# Designing a nanobody against a Flavobacterium MORN repeat protein

The target, a Flavobacterium MORN repeat protein or one domain of it: MSLKQSNKNRIDFQNIQFGDLDYGGSRQVLFNGNLFSGYVVYDRHKNGNVEIEIEYKNGSRAGWENRYNINGQLVNSCLTVGQTILEVYKYDDNGNLIEHRKIVEDVYYQEMVTRFQLD

The starting nanobody, numbered sequentially along its chain: EVQLVESGGGVVQPGGSLRLSCAASGFTPRIFLMYWYRQAAGIERELIAAINRNGGTNYVDSVKGRFTISRDNSENTMYLQMNSLRAEDTGLYYCATLVREGFTGLLEYWGQGTLVTVSS

Here is the predicted structure of the unmutated complex.
């Protein structure tokens, strides 16, 4: 079974705080003193639409990495844990799915989804 | 492939200033985020400042108000102005970039670091 990207809370990266190191050697992401779950927007197009966002769960990088075109349409979405890509979706500029690929074996995929509570 | 070269490290007295530079060269498509990490002896690397393409910045509390990150997109160069330096700022300073190459994922590239020593 494959997950599909969904909307979640967003904050811009300039509004996060950095916390303690996580298991992967990266700083945890906090918002208002709490470990953040949701999307951190790292870049926007000139018109202000989101271009790149990365999901965090309990302050750690886990979940979707999304890229949007200037019109706000999702063109690429990758499910990841740390540096490991589990699943990739690619869309054309009209929102039609043009590629969907599970990168890892199903058993490993389900283990990562369960362990990191991916959704 | 992105290649990163840091410069500007050195020895400085407490209260002094240094300006670090990080130049990205080689194949440089969209560089979405540039950042500085530092590593003191016996401690894990820590992210200290980041800047996106549009000039948005973020700093850890320990450097906020003392360090300023800036970026020249026309030359893919990032700067870190470090003022009011303290002994605890001593360490190896790395620049890093986040880029998108090809179809999948985001890639992170690292420089080799430049040493900053704050001592009496």
């Amino acid at each position: 079974m494959s997950l599909k990207q969904s909307n979640k809370n967003r904050i811009d990266f300039q509004n996060i705080q950095f916390g303690d190191l996580d298991y992967g050697g990266s700083r945890q992401v906090l918002f208002n003193g709490n470990l953040f779950s949701g999307y951190v927007v790292y870049d926007r197009h000139k018109n202000g639409n989101v271009e790149i966002e990365i999901e965090y769960k309990n302050g750690s990088r886990a979940g979707w990495e999304n890229r949007y075109n200037i019109n706000g349409q999702l063109v690429n979405s990758c499910l990841t844990v740390g540096q490991t890509i589990l699943e990739v979706y690619k869309y054309d500029d009209n929102g039609n799915l043009i590629e969907h690929r599970k990168i890892v074996e199903d058993v490993y995929y389900q283990e990562m989804v369960t362990r990191f509570q991916l959704d | 492939e992105v290649q990163l070269v840091e410069s500007g490290g050195g020895v400085v007295q407490p209260g002094g200033s240094l300006r670090l530079s990080c130049a990205a060269s080689g194949f440089t498509p969209r560089i979405f985020l540039m950042y500085w990490y530092r590593q003191a002896a016996g401690i894990e690397r820590e992210l200290i400042a980041a800047i996106n393409r549009n000039g948005g910045t973020n700093y850890v509390d320990s450097v906020k108000g003392r360090f300023t990150i800036s970026r020249d997109n026309s030359e893919n160069t990032m700067y870190l102005q470090m003022n009011s330096l303290r002994a605890e700022d001593t360490g190896l300073y790395y620049c890093a970039t986040l880029v998108r190459e090809g179809f999948t994922g985001l890639l992170e590239y690292w420089g080799q670091g430049t040493l900053v020593t704050v001592s009496s």

All structures and binding effects here are computed predictions that only experiments could confirm.

## 1. What do T57I and N58Y do in CDR2?

Predicted binding is reduced, so the starting nanobody remains the incumbent, the best design so far. Binder Asn58 hydrogen-bonds to the backbone of target Phe13 and Ile16 and rests against Phe13 and Phe18. Tyrosine lies against target Phe13 and Gln14 without those bonds, which probably matters more than the change at the marginal position 57.

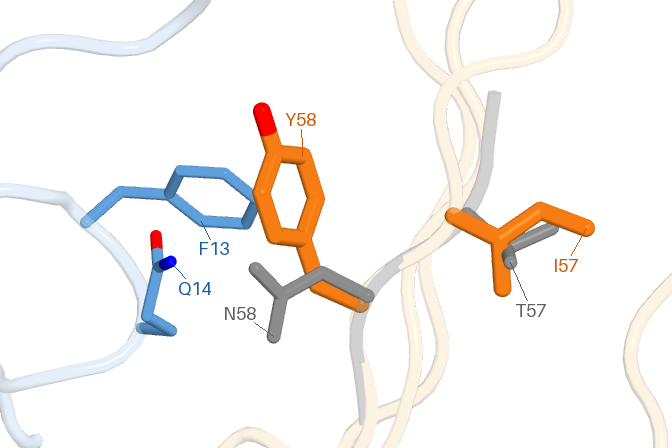
N58Y and T57I near target Phe13 and Gln14 (blue), with old side chains gray, new ones orange and the old binder laid onto the new pose. Here and below, any dashes link polar atoms that lie close in one sampled model; the text counts only contacts that most of the models share.

## 2. How does R53S fare with N58F?

The pair is predicted to impair binding. Serine trades binder Arg53's salt bridges to target Asp43 and Glu51 for a hydrogen bond to Asp43. Binder Phe58, whose ring has no polar group, loses the bonds to the target backbone, and the pose shifts.

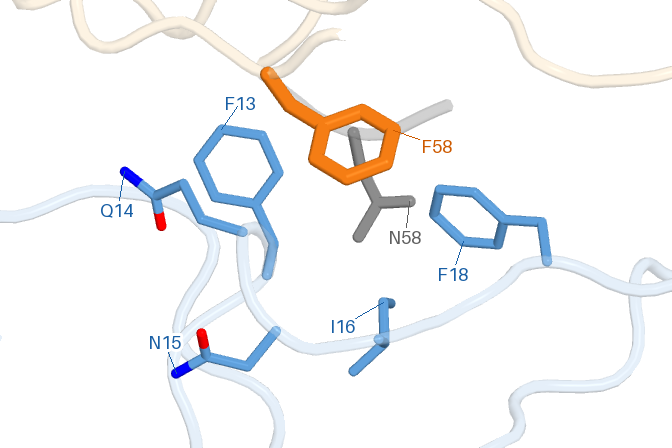
N58F beside target Phe13, Gln14, Ile16 and Phe18.

## 3. What happens with R100Y and T104P in CDR3?

Predicted binding is improved, and both substitutions enter the incumbent. Binder Tyr100 keeps arginine's contacts with target Arg67 and Asn76 without placing a positive charge beside Arg67. Binder Pro104 settles against the hydrophobic target Ile85 and Val88, which threonine only grazes. Either change could explain the gain.

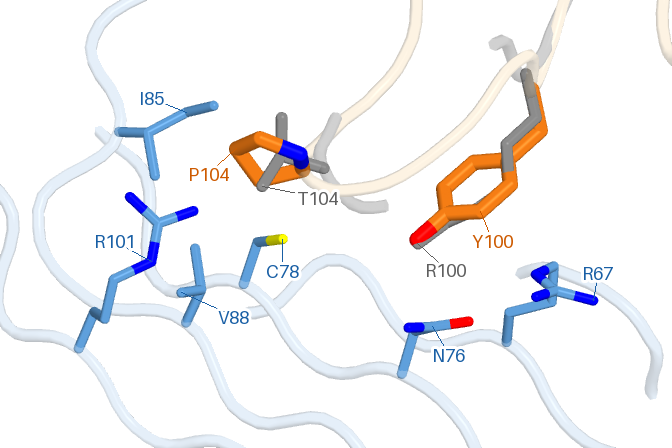
R100Y and T104P with target Arg67, Asn76, Ile85 and Val88.

## 4. What follows from F32V, T57I and F103G?

Predicted binding is essentially unchanged, and the incumbent stays. In CDR1, Val32 still meets target Ile52 but no longer Asp43 or Glu51. Binder Gly103 gives up the ring's packing on target Val88, Tyr89, Lys90 and Glu99. New contacts, including a salt bridge from binder Arg30 to target Asp43, may compensate.

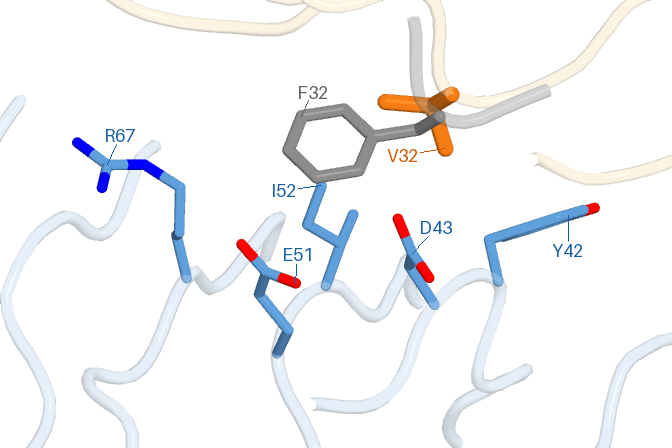
F32V near target Asp43, Glu51 and Ile52.

## 5. How do T57S, P104W and G105V perform?

Together they reduce predicted binding. Binder Trp104 keeps proline's contact with target Val88 but exchanges Ile85 for Glu99, while binder Ser57 and Val105 find no firm partner. Binder Tyr100 also loses its hydrogen bond to target Asn76, so the added bulk may disturb CDR3.

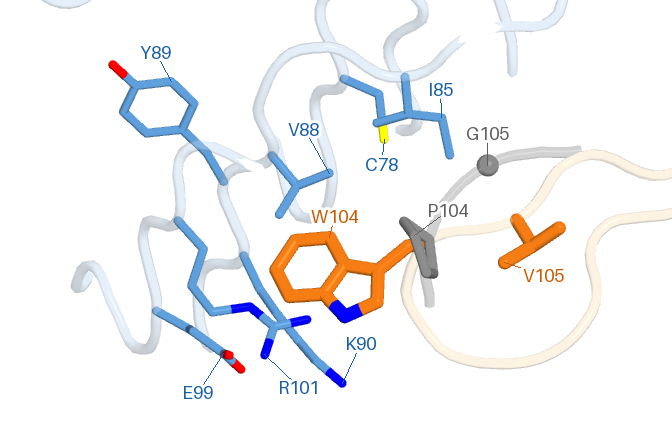
P104W and G105V near target Cys78, Ile85, Val88 and Glu99.

## 6. What is the effect of P29E with T57I?

Predicted binding stays about the same. Binder position 29 has no lasting target contact as either residue, and position 57 still only brushes target Phe13 and Gln14. Both appear peripheral, although some contacts rearrange elsewhere.

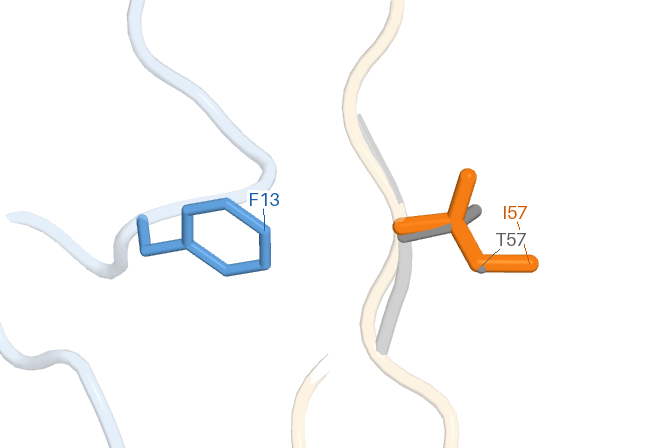
T57I beside target Phe13.

## 7. What comes of N58S and L106D?

Predicted binding is greatly reduced. Binder Leu106 covers target Ile52 and Ile54; aspartate abandons that hydrophobic patch and gains a salt bridge to target Arg67, but sits near the like-charged Glu65. Binder Ser58 keeps the backbone bond to target Phe13 and loses that to Ile16. Both may contribute.

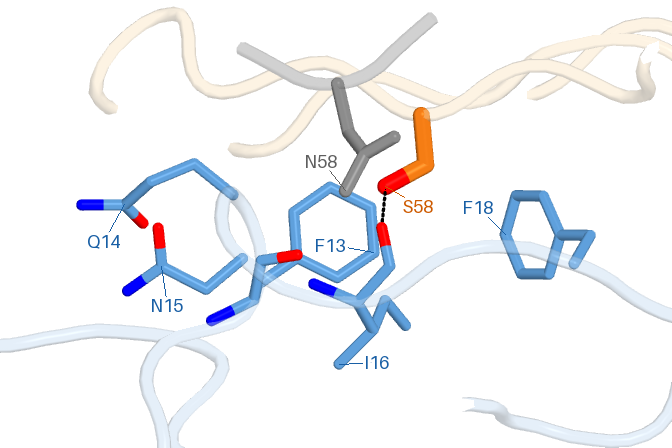
N58S with target Phe13, Ile16 and Phe18.

## 8. How does a design with G56S, N58F and P104D fare?

It is predicted to impair binding severely. No reliable pose emerges, so its contacts are unknown. Plausible costs are removing binder Asn58's hydrogen-bonding amide and putting a charge where binder Pro104 meets target Ile85 and Val88.

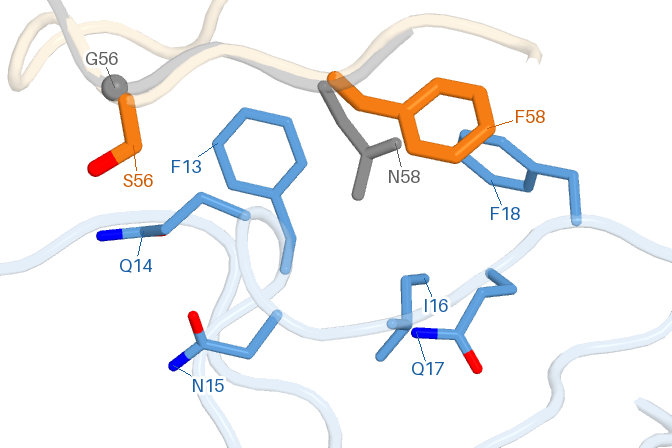
N58F and G56S, laid onto the earlier design's pose, near target Phe13, Ile16 and Phe18.

## 9. What if R53S is paired with N58L?

Predicted binding is about unchanged. Binder Leu58 loses the backbone bonds but nestles among target Phe13, Ile16 and Phe18, while binder Ser53 hydrogen-bonds to target Asp43. Design 2 also carries R53S, so leucine seems to suit this patch better than phenylalanine, though the two designs differ in CDR3.

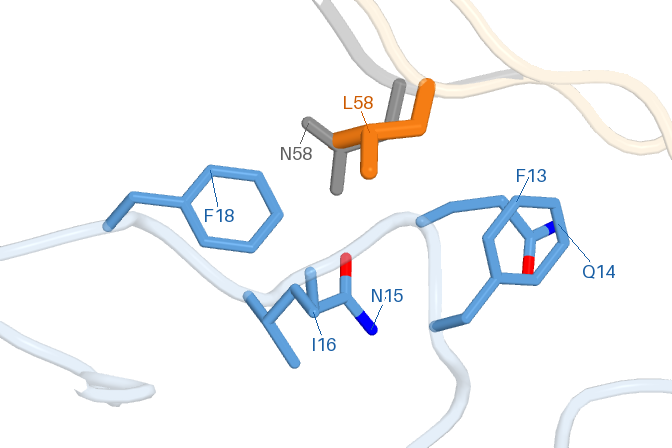
N58L among target Phe13, Ile16 and Phe18.

## 10. What do A50R, R53Y and Y100T bring?

They reduce predicted binding. Binder Arg50, in CDR2, gains a salt bridge to target Asp43, but the pose shifts and binder Tyr53 and Thr100 have no stable partners. Losing Tyr100's hold on target Arg67 and Asn76 may be part of the cost.

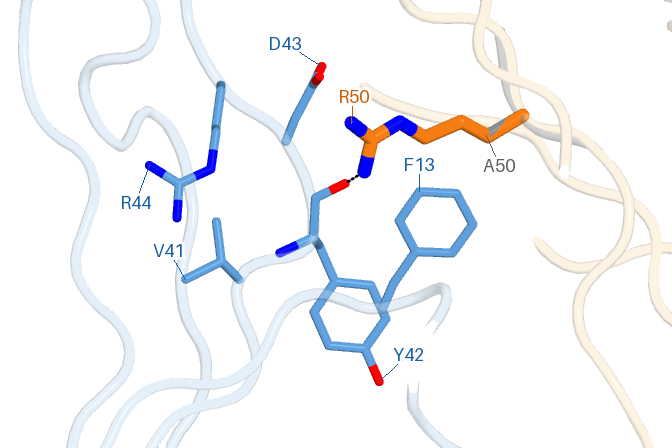
A50R near target Phe13, Tyr42 and Asp43, with the old binder laid onto the new pose.

## 11. How do N52L and G105L affect the design?

Predicted binding is sharply reduced. Binder Leu52 lies against target Phe13 and Tyr42 but lacks asparagine's bond to the Tyr42 backbone, and binder Arg53 and Asn54 lose hydrogen bonds to target Asp43. Binder Leu105 reaches target Ile85, yet may deny CDR3 a backbone shape that glycine allows.

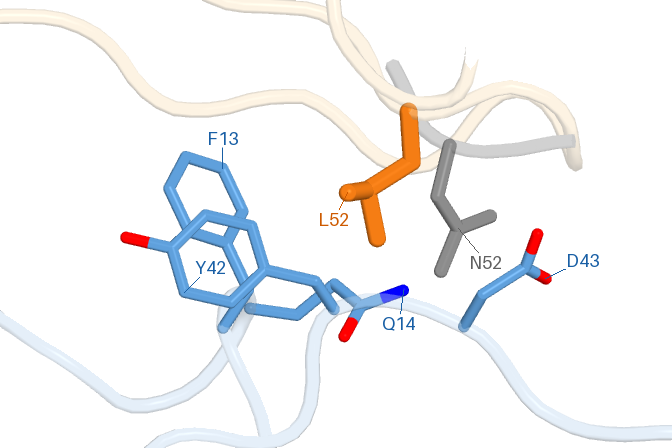
N52L beside target Phe13, Tyr42 and Asp43.

## 12. What results from T57I, N58L and F103G?

They leave predicted binding roughly unchanged. Binder Leu58 again covers target Phe13 and Phe18, binder Ile57 stays marginal, and binder Gly103 merely skims target Lys90. As in design 4, the ring at 103 looks dispensable despite its broad contact.

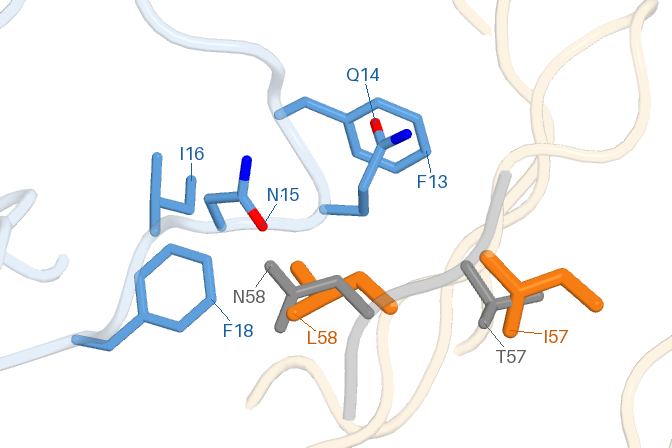
N58L and T57I near target Phe13, Gln14 and Phe18.

## 13. What about A50F, N58I and F103W?

This combination is predicted to impair binding. Binder Phe50 and Ile58 both press on target Phe13 and Phe18, and binder Trp103 extends to target Arg101 and Ile103. The added packing does not explain the result, though binder Leu33 loses contact with target Phe13, which may signal crowding.

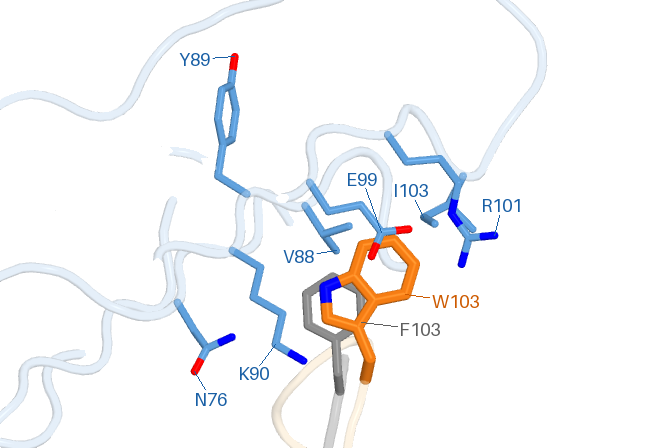
F103W with target Val88, Lys90, Glu99, Arg101 and Ile103.

## 14. How does N58F do alongside P104Y?

Predicted binding is strongly reduced. The complex cannot be modelled with confidence, leaving the cause uncertain. Large rings may fit poorly where binder Asn58 meets the target backbone or where the compact Pro104 meets target Ile85 and Val88.

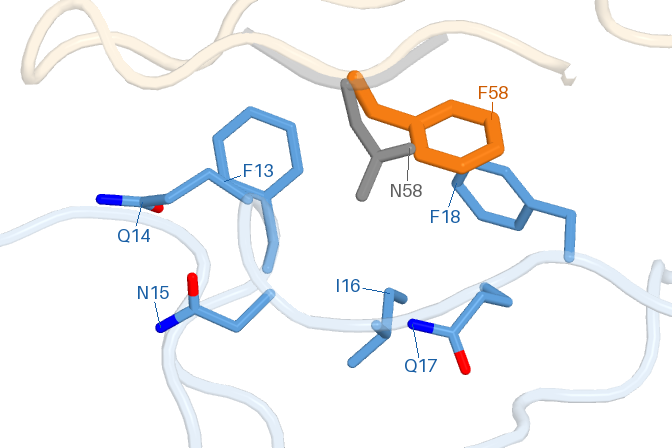
N58F, laid onto the earlier design's pose, near target Phe13, Ile16 and Phe18.

## 15. What happens with L33Y, A50V and R53E?

They are predicted to impair binding greatly. With no dependable pose, explanations are tentative. Binder Glu53 could repel target Asp43, and tyrosine could overfill binder Leu33's place against target Phe13 and Tyr42.

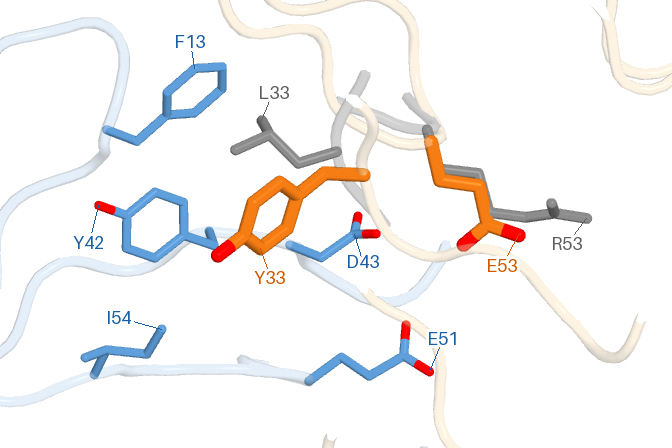
L33Y and R53E with target Phe13, Tyr42, Asp43 and Glu51.

## 16. Where do N58Y and G105S lead?

Predicted binding is much reduced. Binder Tyr58 still touches target Phe13 and Phe18 but forms no backbone bonds, and binder Ser105 makes no lasting contact. Both positions have changed in earlier unfavorable designs, so either could be responsible.

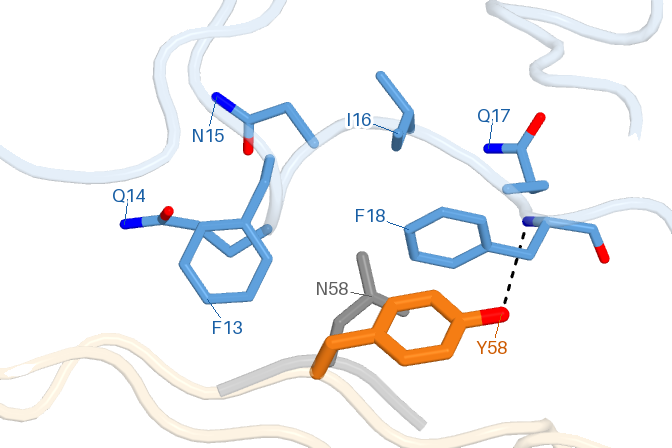
N58Y beside target Phe13, Ile16 and Phe18.

## 17. What do L33F and N58G do together?

They greatly reduce predicted binding. Binder Phe33 keeps leucine's partners, target Phe13 and Tyr42. Binder Gly58 loses the hydrogen bonds and nearly all the packing of asparagine, making it the likelier cause.

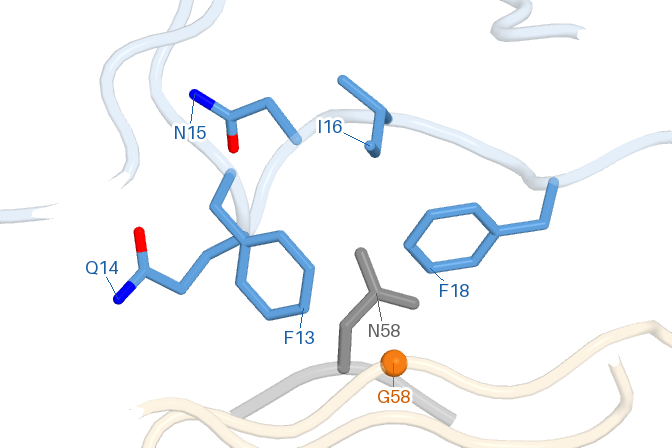
N58G near target Phe13, Ile16 and Phe18.

## 18. How do N52I, N54Q and Y100R fare?

Predicted binding is greatly improved, and this design becomes the incumbent. The restored binder Arg100 still lies near target Arg67, but now forms a salt bridge with target Glu51 and leans on target Ile52. The binder's own Ile52 gives up a backbone bond while packing against target Phe13 and Tyr42, and binder Gln54 preserves the bonds to target Asp43 and the Arg44 backbone.

Framework Tyr37 and Arg45 also gain contacts with target Gly25 and Gly24, respectively. No substitution can be credited alone, and since design 3 gains while removing Arg100, its value may depend on its surroundings.

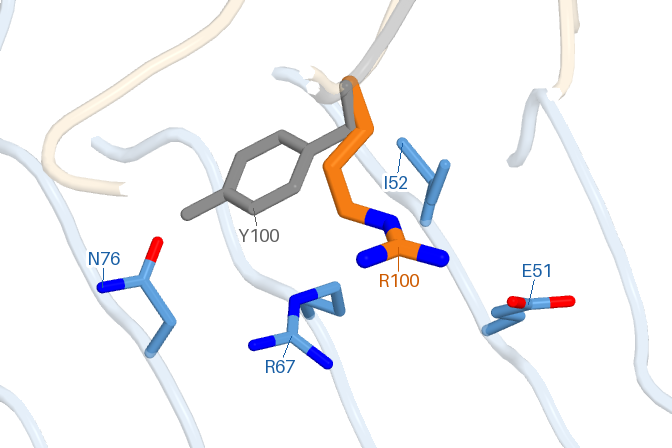
Y100R among target Glu51, Ile52, Arg67 and Asn76.

## 19. What is the effect of I52N with G105S?

The pair is predicted to impair binding substantially. Binder Asn52 regains its bond to the target Tyr42 backbone and binder Ser105 bonds to target Glu65, but framework contacts with target Gly24 and Gly25 disappear. The new bonds apparently cannot offset losing isoleucine, glycine or both.

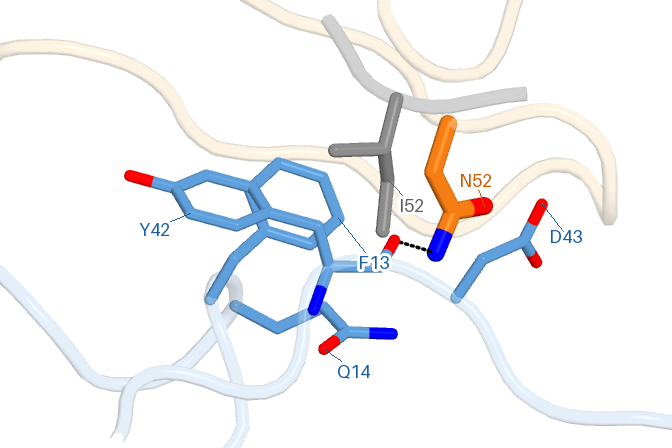
I52N beside target Phe13, Tyr42 and Asp43.

## What does this target want from a binder?

Design 18 is the best overall, with predicted binding greatly improved over the start. It carries N52I, N54Q and T104P, with position 100 back to arginine.

Its sequence: EVQLVESGGGVVQPGGSLRLSCAASGFTPRIFLMYWYRQAAGIERELIAAIIRQGGTNYVDSVKGRFTISRDNSENTMYLQMNSLRAEDTGLYYCATLVREGFPGLLEYWGQGTLVTVSS

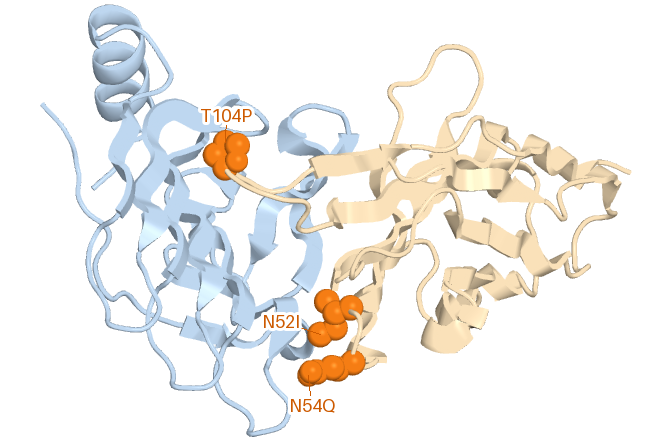
The final complex, with the target pale blue, the binder pale orange and the N52I, N54Q and T104P side chains as orange spheres.

The predictions favor covering target Phe13, Phe18 and Tyr42 with modest aliphatic side chains, as binder Leu33, Ala50 and Ile52 do. Hydrophobicity alone is no guarantee, since the design with Leu52 and Leu105 fares poorly. At binder position 58 they favor asparagine, which both packs and bonds to the target backbone, and they tolerate leucine. Every design with an aromatic residue there has reduced predicted binding, though each carries other substitutions.

Around the acidic target Asp43 and Glu51, the predictions favor positive charges and hydrogen-bond donors, supplied by binder Arg30, Arg53, Gln54 and Arg100. In CDR3 they favor compact nonpolar contacts, with Pro104 on target Ile85 and Val88 and Leu106 on target Ile54. Framework contacts with target Gly24, Gly25 and Arg27 extend the interface, while binder positions 29, 57 and 103 appear more forgiving.

The changes to avoid, all inferred from combined substitutions, are rings or very small residues at binder position 58, large rings at 104, aspartate at 104 or 106, and replacement of Gly105.